# Reading a Nanobody Interface on an Imm1 Immunity Protein

The target is the immunity protein Imm1 of a predicted polymorphic toxin system from Actinokineospora auranticolor, possibly a single domain of it. Immunity proteins of this kind protect bacteria from toxins made by themselves or their kin.

Target sequence: MPLLEEEFIAIDEIAQGVDLVAAVRELNDSGVKKPWAWVLASNWEELGEGEIRSSMMFGVNNDRGILAWRQGWEASVPTIGVGTEWTTVYLGGMYDSSAQPGSDVPIEIVYQAVEEYLATRERPTCVEWRRGEIAPRRR

The site lies mostly on the target's strands, with loops around it. It offers three kinds of surface. One is an apolar and aromatic patch that includes the target's Val39, Met56, Met57 and Trp69. Another is a set of acidic residues: Glu6, Glu7, Glu13, Glu45 and Glu46. The third is a group of exposed rings, Phe8, Trp44 and Trp73, with the basic Arg53 and Arg70 close by.

The binder is a nanobody, a single antibody domain that usually grips through three loops, CDR1, CDR2 and CDR3. Residues are numbered sequentially along each chain, not by an antibody scheme.

Starting binder sequence: EVQLQASGGGLVQAGGSLRLSCAASRSLSSFLEVGWYRQAPGKQRELVASINLFGMKKYPDSVKGRFAISRDNAENTVYLQMNSLKPEDTAVYYCNTLLSRRREFWGQGTQVTVSS

Predicted starting complex, target first:
């Protein structure tokens, strides 16, 4: 499905009748050989002066997945998230990349969070959030 | 109106290293993605490395393990560390930012030449 091969998915651009969560679940239920990830927001248009984007990183790896939230400079991961190291994921299934510590959750949490975000355009409430890191600190 | 200033290219022997820098005129937090592309004569421009707003990095297989992208948010600067250079890495290297999925900005190219 071409939508799932994109790194950046815009909710506003998902075609009528397309169920993103169902498509991602179908992909994952077939048994993925590597972790897939995407970055999701209402839109990916250029920000105006003073505007702040909220976005979700999510991914699937069979019975586990990844979940993180961004709002401007503020990074968040679920309080139930595990992992102390940056882990490999594949953006749109193509480019190996890394996901931040604390982002690893049970797969059903990922599906639940994405469904809520699609419906509300707000940070999901199905988990509690804590401050996370955007990138490893060096300098 | 985003200005990108790339530097650090040059001539180097195979097996050598170079570090490219790209200074942006705006906070790196305003971009969806920043990165490096290269173009050799007669070839299409190709991704070399990128880092998105979540800190997720991308590398094609041809440079994986040899090149490393990093950023310094305080300096609004993105770096490309290139190690174990090969003649096949000879190209003009361009820094790029993605302000939206439809709007991107390119810096001037910097020549990297790897001699045997």
């Amino acid at each position: 499905m071409p939508l799932l091969e994109e790194e950046f998915i815009a909710i506003d651009e998902i075609a009528q009748g397309v169920d993103l969560v169902a498509a991602v679940r179908e992909l994952n239920d077939s048994g993925v050989k590597k972790p897939w990830a995407w970055v999701l927001a209402s839109n990916w248009e250029e920000l105006g002066e003073g505007e702040i984007r909220s976005s979700m990183m999510f991914g699937v790896n069979n019975d586990r997945g990844i979940l993180a939230w961004r709002q401007g400079w503020e990074a968040s991961v679920p309080t139930i998230g595990v992992g102390t190291e940056w882990t490999t994921v594949y953006l749109g299934g193509m480019y190996d990349s890394s996901a931040q510590p604390g982002s690893d959750v049970p797969i059903e949490i990922v599906y639940q969070a994405v469904e809520e975000y699609l419906a509300t355009r707000e940070r999901p409430t199905c988990v509690e959030w804590r401050r996370g890191e955007i990138a490893p600190r060096r300098r | 109106e985003v200005q990108l200033q790339a530097s650090g290219g040059g001539l180097v022997q195979a097996g050598g290293s170079l570090r490219l820098s790209c200074a942006a005129s705006r906070s790196l937090s305003s971009f969806l993605e920043v990165g490096w592309y290269r173009q050799a004569p007669g070839k299409q421009r190709e991704l070399v490395a990128s880092i998105n707003l979540f800190g997720m990095k991308k590398y094609p297989d041809s440079v994986k393990g040899r090149f490393a992208i990093s950023r310094d948010n305080a300096e609004n600067t993105v770096y490309l560390q290139m190690n174990s250079l090969k003649p096949e890495d000879t190209a003009v290297y361009y820094c790029n930012t993605l302000l939206s999925r439809r709007r991107e900005f390119w810096g001037q190219g910097t020549q990297v030449t790897v001699s045997s």

In the starting design, the binder's Phe54 in CDR2 sits on the apolar patch, while Lys58 in CDR2 and Arg101, Arg102 and Arg103 in CDR3 pair with target acids. Structures and outcomes alike are computed here, not measured, so every effect below is a prediction. Each design changes the best design so far and is compared with it.

## Serine 100 to aspartate

Under serine 100 to aspartate, the predicted affinity of this binder moves sharply downward. Ser100 is in CDR3, where it rests against the target's Glu45 and Glu46. The new complex is not placed with confidence, so its contacts cannot be read. A likely reason is charge: aspartate brings a negative group to two residues that are already negative. The starting design remains the best design so far.

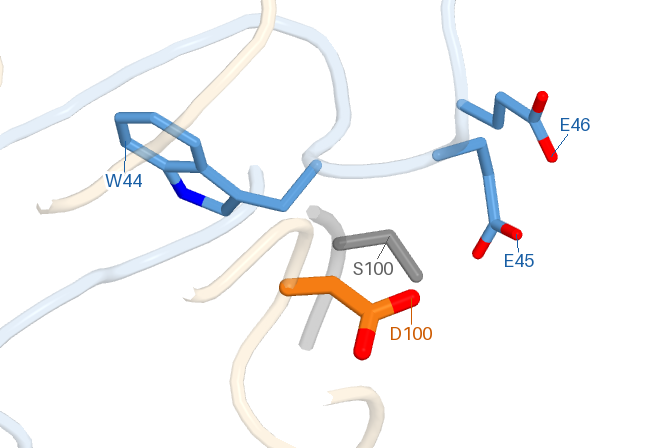
Serine 100 to aspartate near the target's Trp44, Glu45 and Glu46, with the old side chain in gray, the new one in orange and the target's residues in blue. The close-ups each come from a single predicted structure, whose polar contacts are dashed; a bond that most other predictions lack is treated as absent in the text.

## Leucine 98 to histidine

For this binder, leucine 98 to histidine is predicted to hinder binding. Leu98, also in CDR3, makes only slight contact with the target's Phe8. The model gives no reliable position for the histidine variant. Histidine is more polar than leucine, which may suit a place beside an aromatic ring less well, though so small a contact explains the loss only in part. The mutation is not kept.

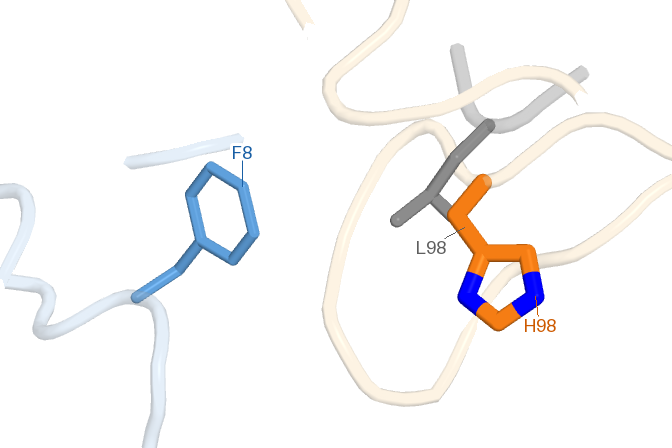
Leucine 98 to histidine beside the target's Phe8.

## Phenylalanine 54 to leucine

In this model, phenylalanine 54 to leucine appears to leave the binder much worse at binding the target. Phe54 sits in CDR2 and covers a broad stretch of the target: Val39, Ser55, Met56, Met57, Ala68, Trp69 and Arg70. Leucine is still apolar, but it is smaller and has no ring, so it probably fills this surface less completely. The new pose is too uncertain to show which contacts survive. Phe54 stays.

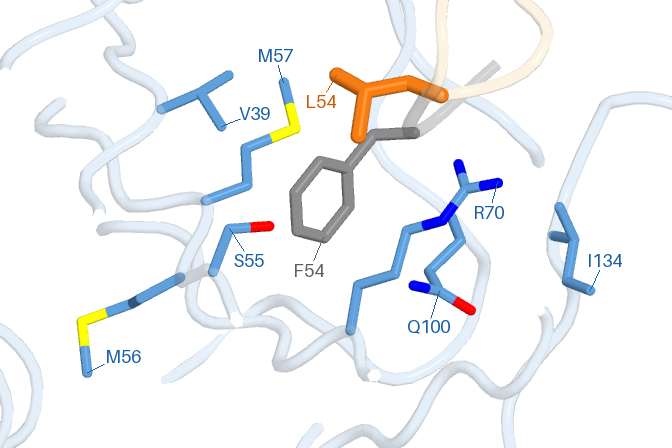
Phenylalanine 54 to leucine among target residues including Val39, Met56, Met57 and Arg70.

## Serine 29 to glutamate, phenylalanine 54 to tyrosine, glycine 55 to isoleucine

Together, serine 29 to glutamate, phenylalanine 54 to tyrosine and glycine 55 to isoleucine are predicted to weaken binding greatly. Before the change, Ser29 in CDR1 touches the target's Trp73, Phe54 covers the apolar patch, and Gly55 lies at the edge of contact with Trp86, Ser98, Ile134 and Ala135. The variant's pose is not trustworthy. Tyrosine keeps the ring but adds a polar hydroxyl, which may be unwelcome on an apolar surface. Since the three mutations arrive together, none can be singled out, and none is carried forward.

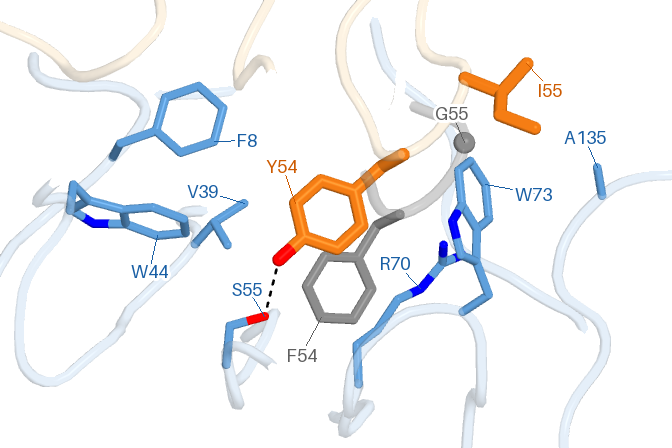
Phenylalanine 54 to tyrosine and glycine 55 to isoleucine near target residues including Val39, Trp44, Arg70 and Ala135.

## Leucine 98 to glutamine

Under leucine 98 to glutamine, the predicted affinity of this binder moves downward. The position is the one tried with histidine, at the margin of the target's Phe8. Glutamine is about as long as leucine but polar, and again the model settles on no dependable pose. Both replacements trade an apolar side chain for a polar one, which is a plausible common cause. Leu98 is retained.

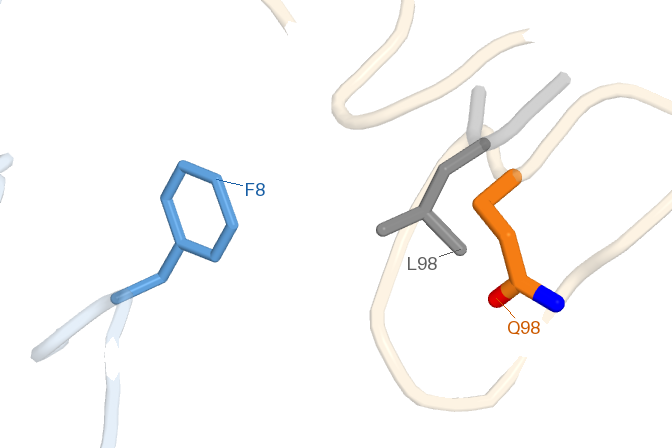
Leucine 98 to glutamine beside the target's Phe8.

## Tyrosine 59 to phenylalanine

For this binder, tyrosine 59 to phenylalanine is predicted to be binding-neutral. Tyr59, at the end of CDR2, only grazes the target's Tyr95 and Asp96, and the phenylalanine has no lasting contact at all. The mutation removes a single hydroxyl, which was probably contributing little here. The best design so far is unchanged and keeps Tyr59.

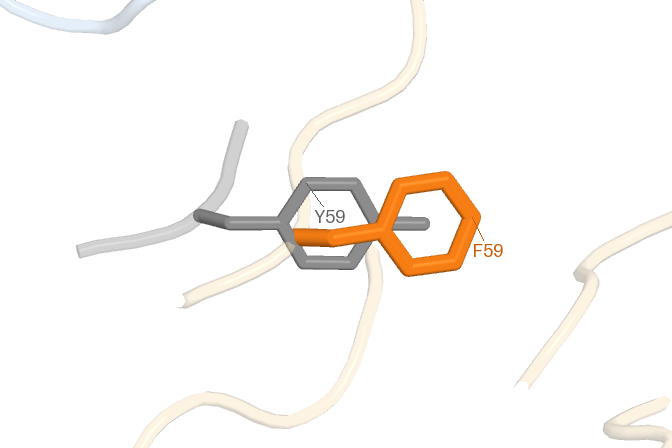
Tyrosine 59 to phenylalanine, with no target residue close enough to be drawn.

## Leucine 32 to isoleucine

In this model, leucine 32 to isoleucine appears to leave the binder better at binding the target. Residue 32 is in CDR1, and both side chains pack against the target's Phe8 and Trp44. Around it, the binder's Glu33 and Asn52 now also pack on Phe8, while Arg101 loses its hydrogen bond to the backbone of Phe8. With gains and a loss side by side, the contacts do not clearly account for the improvement. This design becomes the best design so far.

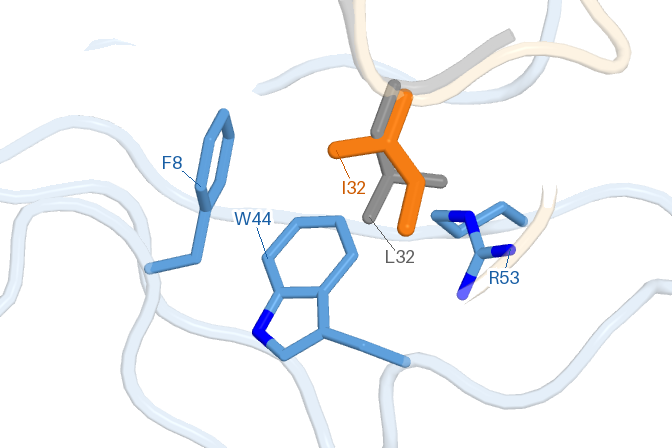
Leucine 32 to isoleucine near the target's Phe8, Trp44 and Arg53.

## Arginine 26 to lysine, leucine 53 to isoleucine, phenylalanine 54 to glutamate

Arginine 26 to lysine, leucine 53 to isoleucine and phenylalanine 54 to glutamate, made together, are predicted to weaken binding greatly. In the best design so far, Arg26 forms a salt bridge with the target's Glu46. Leu53 packs on Trp44 and makes a backbone hydrogen bond to Arg70, and Phe54 covers the apolar patch. No reliable pose comes out for the variant. Putting a charged glutamate on that patch is the most drastic change chemically, but the design cannot show how much each mutation costs. All three are dropped.

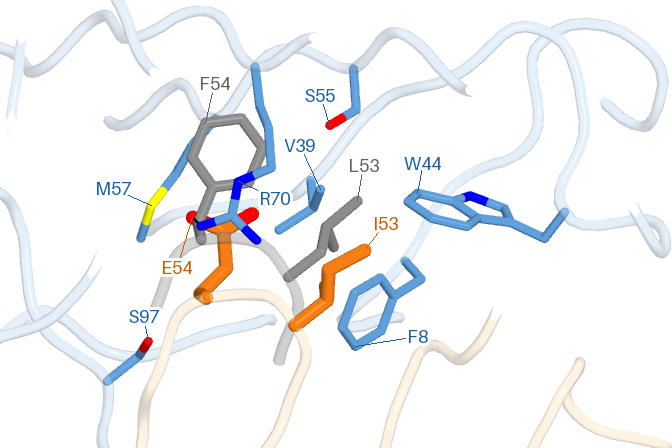
Leucine 53 to isoleucine and phenylalanine 54 to glutamate near target residues including Val39, Trp44, Met57 and Arg70.

## Glutamate 33 to serine

Under glutamate 33 to serine, the predicted affinity of this binder moves strongly upward. Glu33 in CDR1 packs on the target's Phe8 but also places its negative charge close to the target's Glu7. Serine is small and neutral, and it keeps only a faint contact with Phe8. The likely benefit is relief from repulsion between like charges, which seems to outweigh the lost packing. Ser33 is carried forward in the new best design so far.

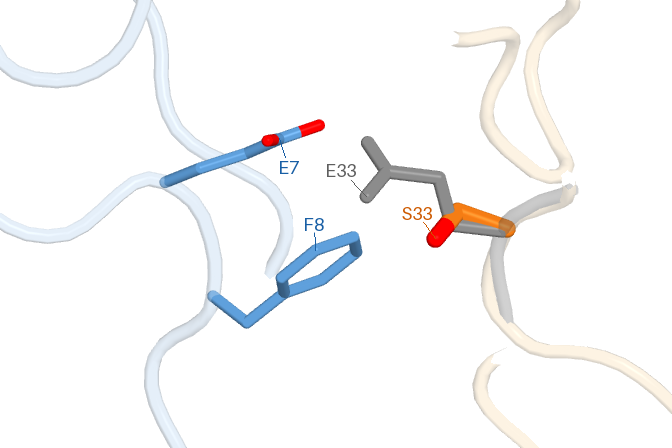
Glutamate 33 to serine near the target's Glu7 and Phe8.

## Arginine 101 to proline

For this binder, arginine 101 to proline is predicted to hinder binding severely. Arg101 in CDR3 makes a salt bridge with the target's Glu13, a hydrogen bond to the backbone of Phe8, and both packing and a backbone-to-backbone hydrogen bond with Trp44. Proline has no charge with which to answer Glu13, a probable cause of the loss. The pose of the variant cannot be trusted, so the rest stays open. Arg101 remains.

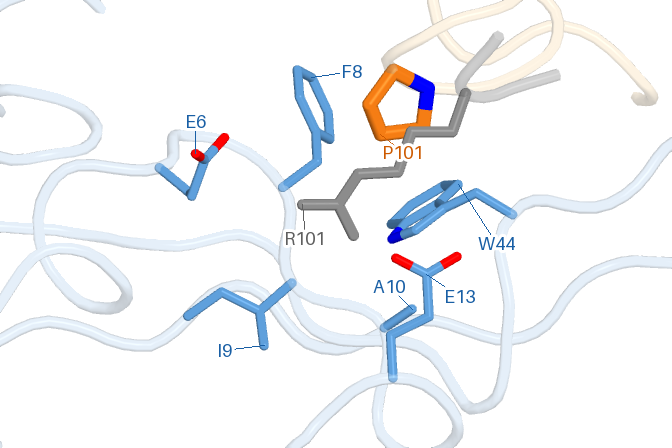
Arginine 101 to proline near target residues including Phe8, Glu13 and Trp44.

## Isoleucine 32 to arginine

In this model, isoleucine 32 to arginine appears to leave the binder much worse at binding the target. The arginine still packs on the target's Phe8 and Trp44, and the binder's Ser27 and Ser29 gain contacts with Trp73 and Gly72. But Arg101 loses its salt bridge with Glu13, and Ser100 no longer packs on Glu45 and Glu46. A long, charged side chain probably fits poorly where a compact apolar one sat. Ile32 is kept.

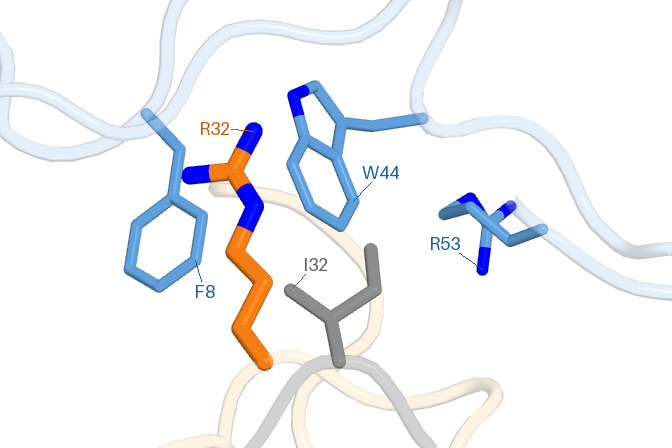
Isoleucine 32 to arginine near the target's Phe8, Trp44 and Arg53.

## Isoleucine 32 to leucine, leucine 53 to isoleucine, lysine 57 to glutamate

Isoleucine 32 to leucine, leucine 53 to isoleucine and lysine 57 to glutamate are together predicted to improve binding. Residue 32 returns to its starting identity and now packs on the target's Phe8 and Arg53. Ile53 keeps the backbone hydrogen bond to Arg70 and trades Trp44 for Trp73. Residue 57, in CDR2, holds its backbone hydrogen bond to Ser97 whichever side chain it carries. Nearby, Ser33 packs on Phe8, and Ser30 gains a backbone hydrogen bond to Arg53. The gain belongs to the set, since no design separates the three. All are carried forward in the new best design so far.

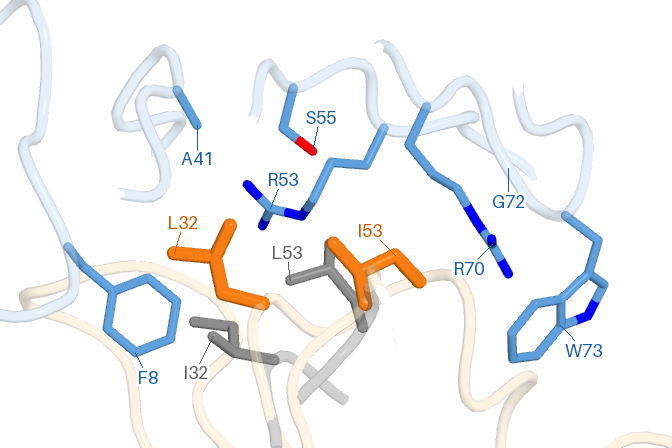
Leucine 53 to isoleucine and isoleucine 32 to leucine near target residues including Phe8, Arg53, Arg70 and Trp73.

## Arginine 26 to lysine, serine 33 to glycine, asparagine 52 to threonine

Under arginine 26 to lysine, serine 33 to glycine and asparagine 52 to threonine, the predicted affinity of this binder moves sharply downward. Arg26 has no steady target contact in the best design so far. Ser33 packs on the target's Phe8, and Asn52 in CDR2 does too, while also hydrogen bonding to Glu7. Glycine has no side chain to pack with, which may contribute, but the uncertain pose and the joint change leave the blame unassigned. None of the three is kept.

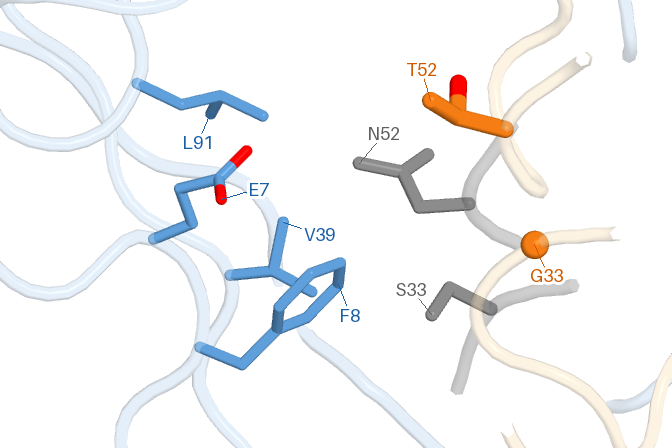
Asparagine 52 to threonine and serine 33 to glycine near the target's Glu7, Phe8, Val39 and Leu91.

## Leucine 32 to proline

For this binder, leucine 32 to proline is predicted to be binding-neutral. Proline is also apolar and still packs on the target's Phe8, with Trp44 taking the place of Arg53. The binder's Arg26 and Ser27 gain hydrogen bonds, to the backbone of the target's Leu47 and to Trp73. In exchange, Ser30 loses its bond to Arg53, and Ser33 and Asn52 stop packing on Phe8. These changes may roughly cancel. Leu32 stays in the best design so far.

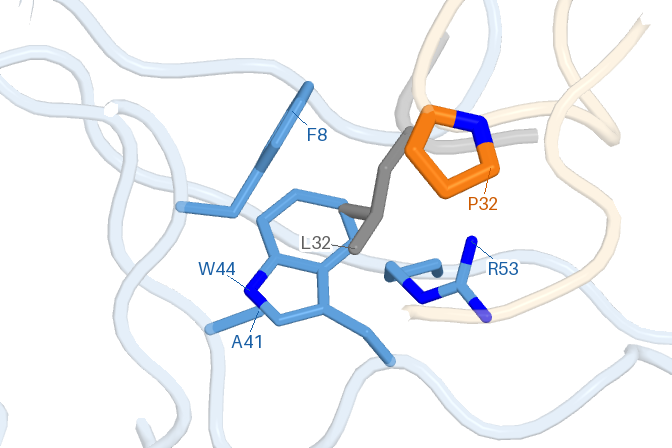
Leucine 32 to proline near the target's Phe8, Ala41, Trp44 and Arg53.

## Leucine 28 to lysine, leucine 32 to phenylalanine, leucine 99 to tryptophan

In this model, leucine 28 to lysine, leucine 32 to phenylalanine and leucine 99 to tryptophan together appear to leave the binder much worse at binding the target. Leu28 in CDR1 packs on the target's Trp73, Leu32 packs on Phe8 and Arg53, and Leu99 in CDR3 makes a backbone hydrogen bond to Arg53. The replacements add one charge and two bulky rings, which may crowd or disturb a settled interface. Without a confident pose or separate tests, the loss cannot be divided among them. The three leucines remain.

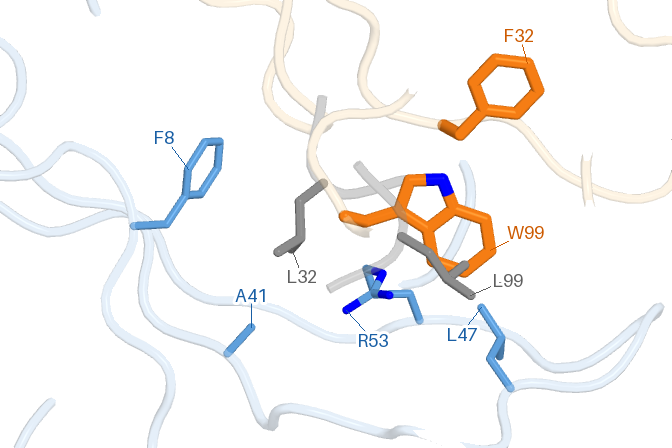
Leucine 32 to phenylalanine and leucine 99 to tryptophan near the target's Phe8, Ala41, Leu47 and Arg53, with the variant laid onto the earlier design's pose.

## Phenylalanine 54 to serine

Phenylalanine 54 to serine is predicted to weaken binding greatly. Phe54 still covers the same seven target residues, from Val39 to Arg70, as it did at the start. Serine is small and polar, so it likely leaves much of that apolar surface uncovered. No dependable pose emerges. Phe54 is kept.

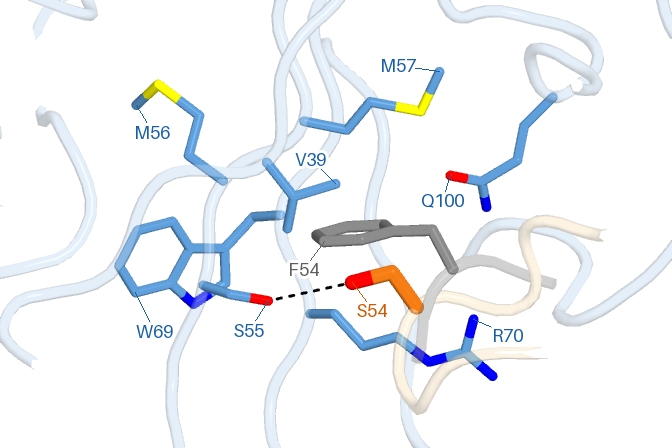
Phenylalanine 54 to serine among target residues including Val39, Met56, Trp69 and Arg70.

## Serine 29 to valine, lysine 58 to tyrosine, arginine 101 to tryptophan

Under serine 29 to valine, lysine 58 to tyrosine and arginine 101 to tryptophan, the predicted affinity of this binder moves sharply downward. Ser29 packs on the target's Gly72 and Trp73. Lys58 makes a salt bridge with Glu7 and packs on Leu91 and Tyr95, and Arg101 makes salt bridges with Glu6 and Glu13. Two positive charges that face acids disappear at once, a reasonable suspect, though the mutations are not tested apart and the pose is unclear. The best design so far stands.

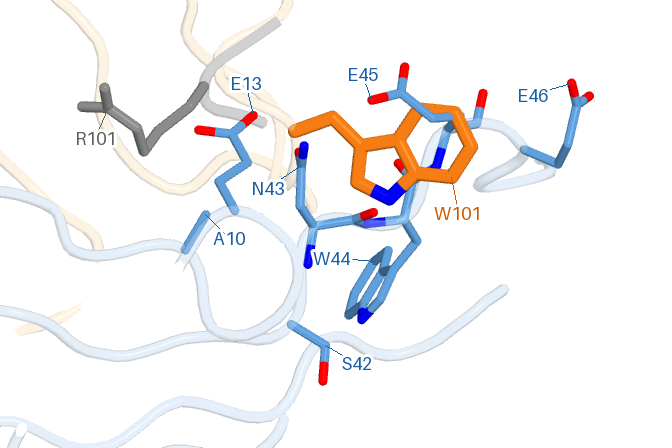
Arginine 101 to tryptophan near target residues including Glu13, Trp44, Glu45 and Glu46, with the variant laid onto the earlier design's pose.

## The final design

The overall best is the design that introduced Ile53 and Glu57 alongside Ser33. It differs from the start at those three positions only, since residue 32 ends as leucine again. Its predicted affinity is far better than the starting design's, and its modelled interface is confident.

Final binder sequence: EVQLQASGGGLVQAGGSLRLSCAASRSLSSFLSVGWYRQAPGKQRELVASINIFGMEKYPDSVKGRFAISRDNAENTVYLQMNSLKPEDTAVYYCNTLLSRRREFWGQGTQVTVSS

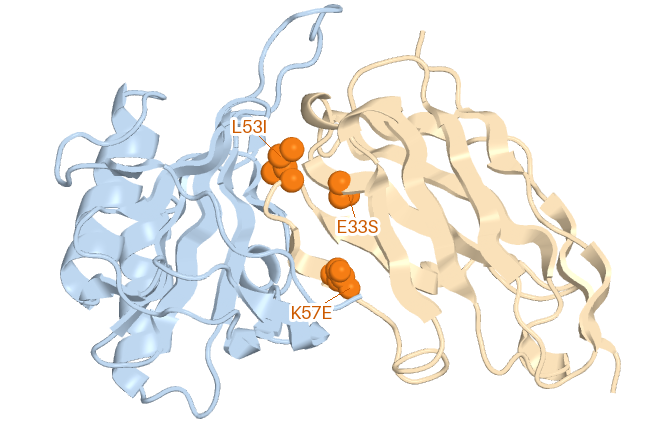
The whole final complex, with the target in pale blue, the binder in pale orange and the side chains that differ from the start as orange spheres.

## What this target wants from a binder

The predictions favor a large, fully apolar aromatic side chain at binder position 54, over the target's Val39, Met56, Met57 and Trp69. Leucine and serine each fail there alone, and tyrosine and glutamate fail in company with other mutations.

They also favor positive charge facing the target's acids. Arg101 serves Glu6 and Glu13, and its loss to proline alone is costly. Lys58 pairs with Glu7, but its value is less certain because it was changed only alongside others. Extra negative charge is best avoided near these acids: aspartate at position 100 is predicted to hurt, and removing glutamate at position 33 to help greatly. Glu57 shows that an acid can be tolerated elsewhere, at least within its set.

Near the target's Phe8, position 32 accepts leucine, isoleucine or proline, all compact and apolar, but not arginine. Phenylalanine there remains doubtful, having been tried only in a group. Position 98 favors leucine over histidine or glutamine. Isoleucine at position 53 appears in one improved set and one failed set, so its own effect stays unknown.